# Side-chain changes in a minibinder against a Bola-like protein

The surface that the binder covered on its target, a Bola-like protein, comprised a helical face, a short loop and the exposed edge of a β-strand. The 64-residue minibinder laid its sheet across the helical face and paired its fifth strand with that edge. All structures and effects described here were computed, and none came from measurement.

Target sequence: MLALRRLFPATARSFSTTAQRRSAPAAKASPSPPVLSEGEQIIHDKLAAKFSPSQLLVQDVSGGCGTFYAITISSNAFKGLPIVKQHKLVTETLKSDIEGFHGLQIKTIAT

Starting binder sequence: QDYYELELIDEKEEIPDPDDDGEYEYVYRAKMRLKKKDGSYIYYDWTSYVYKNGESILILRRLQ

The helical face ran from target I83 to E99, and the strand from G103 to T108. Each round mutated the current lead, initially the starting binder, and was judged against it.

1. Y4→V/I42→T/L58→F/R62→H reduced predicted binding. Binder V4 kept a backbone hydrogen bond to target K95 but lost the tyrosine's contact with S96 and hydrogen bond to E99. T42 also let go of target E99. Since F58 and H62 preserved the existing contacts, thinner coverage around E99 was a plausible cause.

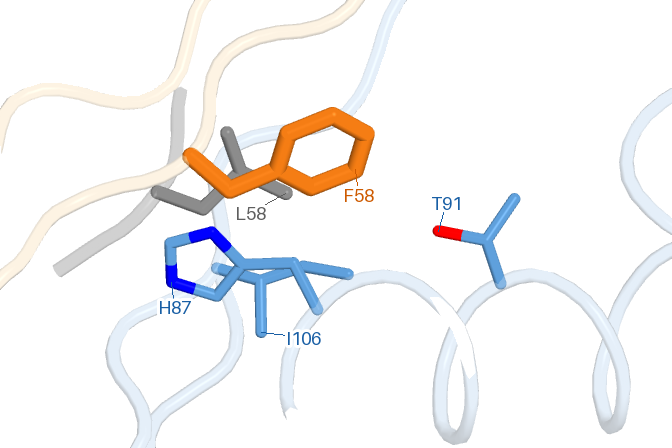
L58→F beside target H87, T91 and I106, with the old side chain gray, the new orange and target residues blue. Dashes in these pictures mark polar contacts in a single prediction; the text goes by what most predictions agree on, which may be fewer bonds.

2. L58→E/R62→T was predicted to weaken binding. Both positions kept their backbone pairing, and E58 added a hydrogen bond to target T91. However, binder W46 left target H87, K88 and T91 for V84. A carboxylate may have been costly beside the nonpolar target I106.

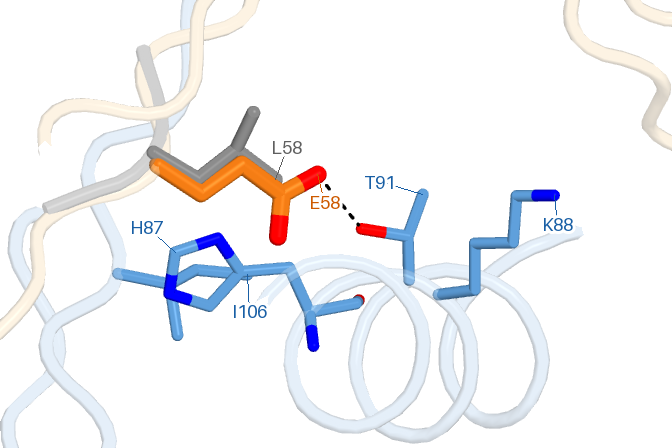
L58→E with target H87, K88, T91 and I106.

3. Y44→F/S56→A improved predicted binding and became the current lead. F44 still lay against target I98, though without the hydroxyl that had bonded to its backbone. A56 stayed on target I83 and gained a backbone hydrogen bond with T108. Longer strand pairing may have outweighed the lost bond.

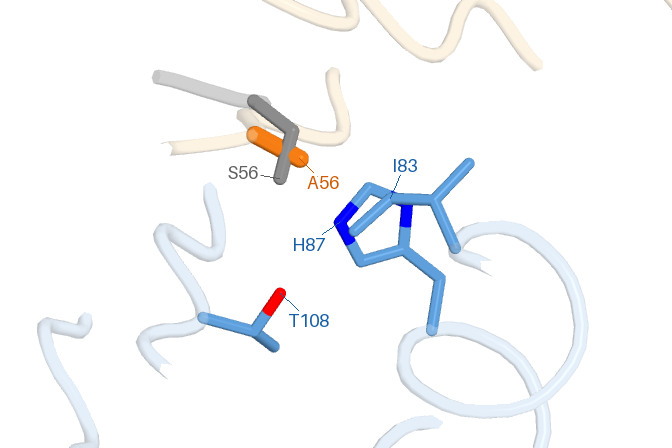
S56→A with target I83, H87 and T108.

4. Y4→W/L6→R/I57→H/L60→W was expected to give a weaker binder. W60 spread across target I98 and F101 through L104, but the other positions gave up contacts. W4 abandoned target K95, S96 and E99 for T91 and E92, which R6 had vacated, and H57 lost target Q105. The broader tryptophan contact apparently did not compensate.

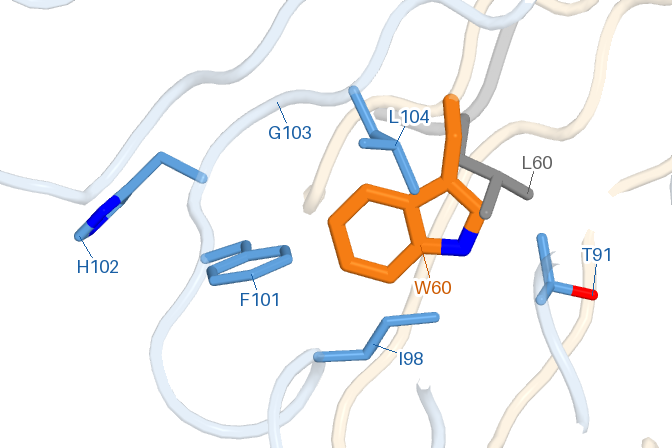
L60→W with target I98, F101, H102, G103 and L104.

5. With Y4→Q/F44→Q/R61→D/R62→K, predicted binding was greatly reduced. The variant could not be placed reliably on the target, so its contacts were unknown. The two aromatic rings had covered target K95, S96, I98 and E99, a surface that flexible, polar glutamines might cover poorly.

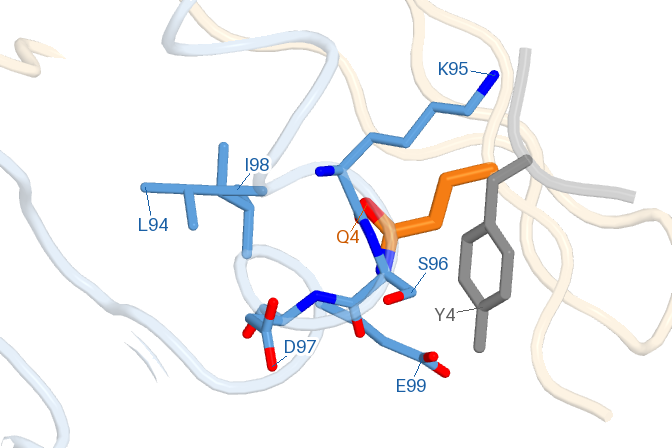
Y4→Q, overlaid on the earlier pose, near target K95, S96, I98 and E99.

6. Y4→Q/L8→Q/W46→D/A56→H was predicted to weaken binding sharply. D46 lost the tryptophan's hold on target H87, K88 and T91, Q8 left K88, and Q4 only grazed K95. H56 remained on target I83 but no longer paired with T108. Losses on both helix and strand probably contributed.

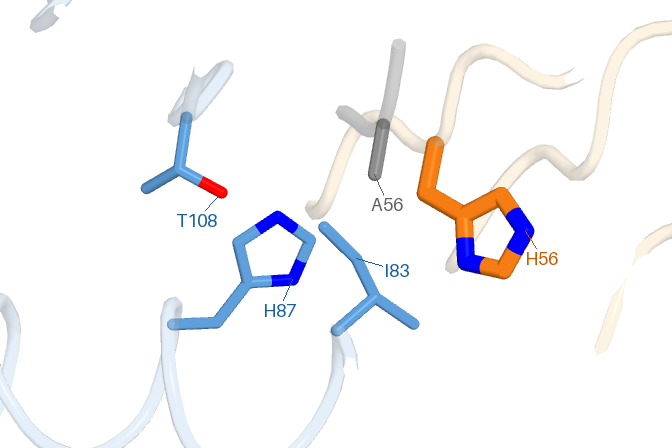
A56→H with target I83, H87 and T108.

7. L6→I/I42→L/I57→T/I59→V was predicted to strengthen binding, and all four mutations were carried forward. I6 reached target K95 while retaining T91 and E92, and L42 stayed on E99. T57 kept target Q105 but lost K107, while V59 remained peripheral. Isoleucine may have fitted the helix better, although its contribution was not isolated.

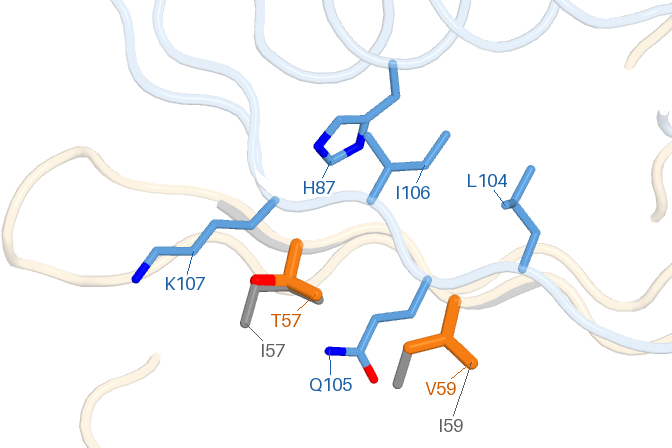
I57→T/I59→V with target H87 and L104 through K107.

8. Predicted binding was much reduced by L8→V/L58→W. Position 8 made little contact before or after. W58 retained the leucine's contacts with target H87 and I106, but binder L60 no longer rested against target L104. The large indole may have crowded the junction between helix and strand.

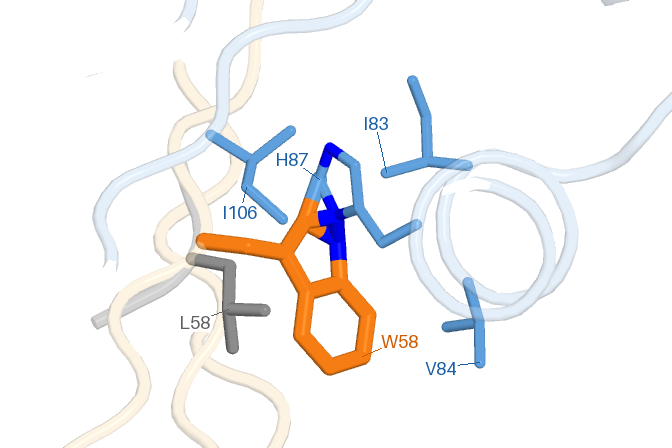
L58→W, superimposed in the new pose, with target I83, V84, H87 and I106.

9. L8→Y/L34→G/V59→A/R62→L was expected to yield a far weaker binder. Y8 gained target K88, L62 kept H102, and A59 stayed marginal. G34 lost target I98 and E99, while binder Y4 lost its backbone hydrogen bond to K95. Glycine probably left a gap and may also have loosened the binder's sheet.

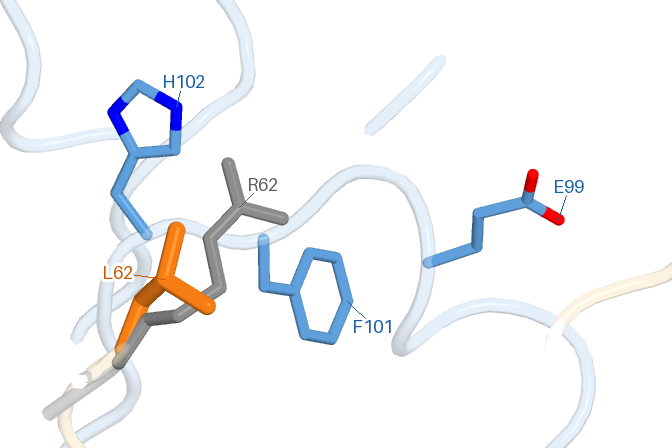
R62→L with target E99, F101 and H102.

10. D2→E/K37→P/E55→D/Q64→N left predicted binding essentially unchanged, and the current lead stood. E2 lost a salt bridge to target K95. The shorter D55 gave up target I109 but preserved the bridge to K107, suggesting that either acid could serve. Binder positions 37 and 64 remained off the interface.

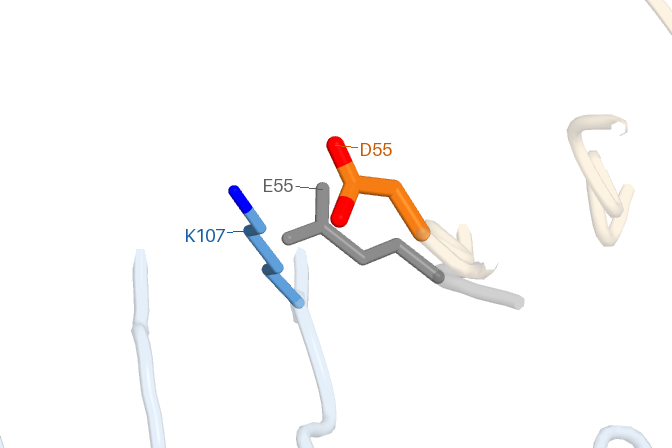
E55→D, superimposed in the new pose, with target K107.

11. D2→P/K37→P/Y51→D/E55→D improved predicted binding and supplied the new lead. D55 again bridged to target K107, while P2, P37 and D51 had no lasting target contact. Binder Y26 gained target I83, but I6 lost E92 and M32 lost T91. Comparison with round 10 pointed toward P2 or D51, though the contacts did not clearly explain the gain.

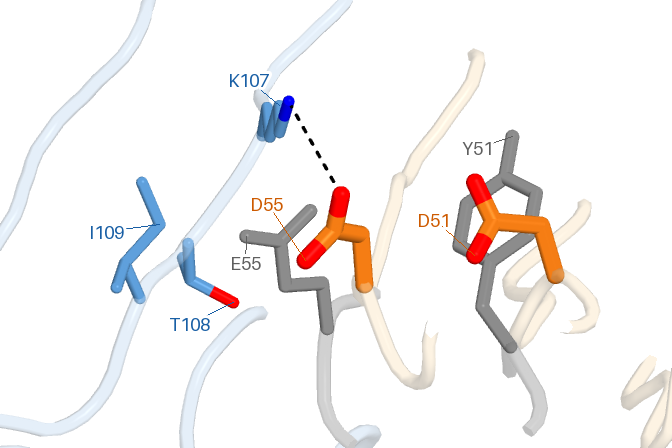
E55→D/Y51→D with target K107, T108 and I109.

12. Y4→S/F44→V/D55→W/A56→I greatly reduced predicted binding. The binder shifted, and the small S4 and V44 lost the rings' contacts with target K95, S96, I98 and E99. W55 lay against target K107 and I109 but could form no salt bridge. I56 kept its pairing with target T108, so that bond alone was evidently insufficient.

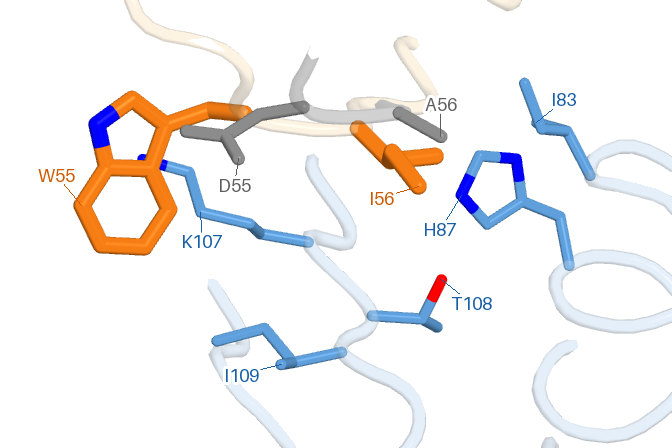
A56→I/D55→W, superimposed in the new pose, with target I83, K107, T108 and I109.

13. Y4→R/I6→K/S48→L/L58→W was predicted to weaken binding severely. R4 and K6 both disengaged, perhaps repelled by target K95. L48 traded the serine's hydrogen bond to target H87 for contact with I83. W58 stayed paired with the backbone of target I106, but its packing moved from that residue to T91.

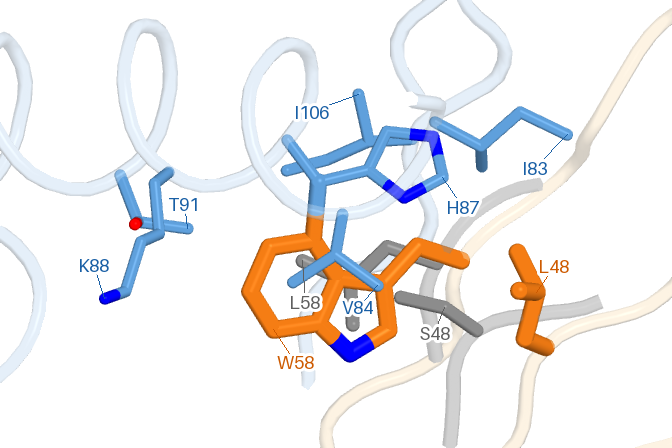
L58→W/S48→L with target I83, H87, T91 and I106.

14. After I9→L/F44→Y/T57→I/V59→I, predicted binding was about the same, and the mutations were not kept. Y44 restored the hydrogen bond to the backbone of target I98, I57 and I59 only brushed the target, and L9 stayed clear. Either ring therefore seemed acceptable at 44, hinting that A56 had mattered more in round 3.

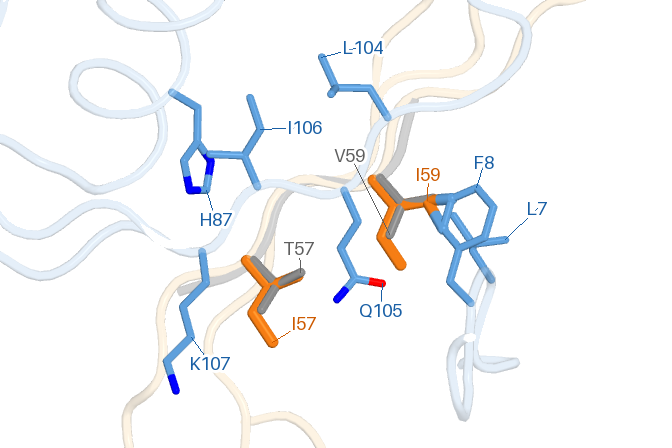
T57→I/V59→I, superimposed in the new pose, with target H87 and L104 through K107.

15. K12→P/R61→E was expected to produce a much weaker binder. P12 gained contact with target V84, and E61, like the arginine, merely skimmed H102 and G103. These contacts did not account for the decline. Proline might have distorted the binder's second strand, or the charge reversal might have been unfavorable.

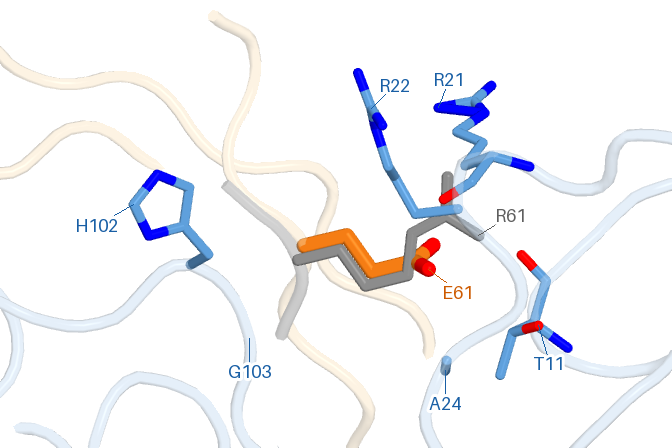
R61→E, superimposed in the new pose, with target R21, R22, H102 and G103.

16. K36→R/A56→M/L58→H/R62→D reduced predicted binding substantially. R36 formed a salt bridge with target E99, M56 reached Q86, and H58 left H87 for Q86 and T108. D62 retained only its backbone pairing with target H102. Binder S48 and D55 lost their respective bonds to target H87 and K107, suggesting that the new contacts displaced more useful ones.

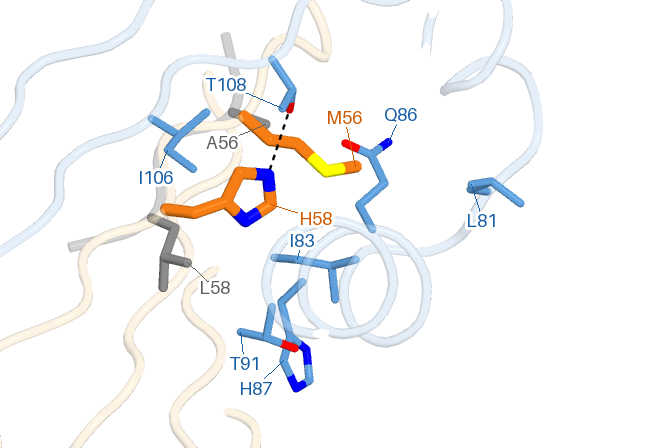
L58→H/A56→M with target I83, Q86, H87, I106 and T108.

The best design was the lead from round 11, which accumulated the mutations of rounds 3, 7 and 11 and was expected to be a far stronger binder than the start.

Final binder sequence: QPYYEIELIDEKEEIPDPDDDGEYEYVYRAKMRLKKPDGSYLYFDWTSYVDKNGDATLVLRRLQ

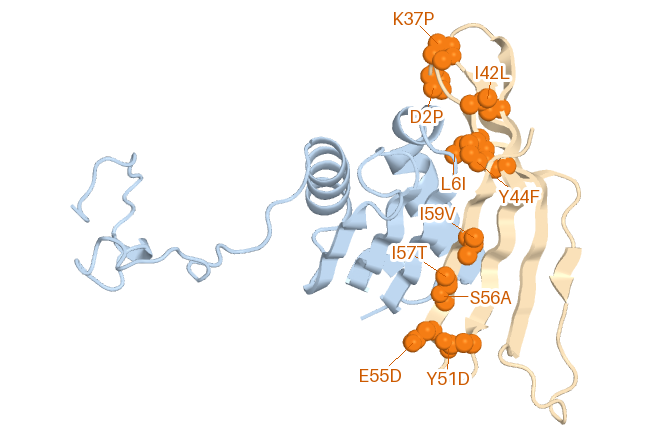
The final complex, with the target pale blue, the binder pale orange and side chains differing from the start as orange spheres.

Against the target's helical face, the predictions favored aromatic and aliphatic cover. Binder Y4 spanned target K95, S96 and E99, I6 met T91 and K95, L34 and an aromatic residue at 44 covered I98, and W46 lay across H87, K88 and T91. The small, polar binder S48 added a hydrogen bond to target H87.

Along the strand edge, they favored backbone pairing through binder positions 56, 58, 60 and 62, with alanine at 56, leucines at 58 and 60, and arginine at 62, plus an acid at 55 facing target K107.

Every variant replacing binder Y4, L58 or R62 was predicted to bind more weakly. The predictions also disfavored bulk at 56, positive charge at 6, acids at 46 or 61, and glycine or proline within the strands. Because mutations always came in groups, these preferences remain inferences about individual positions.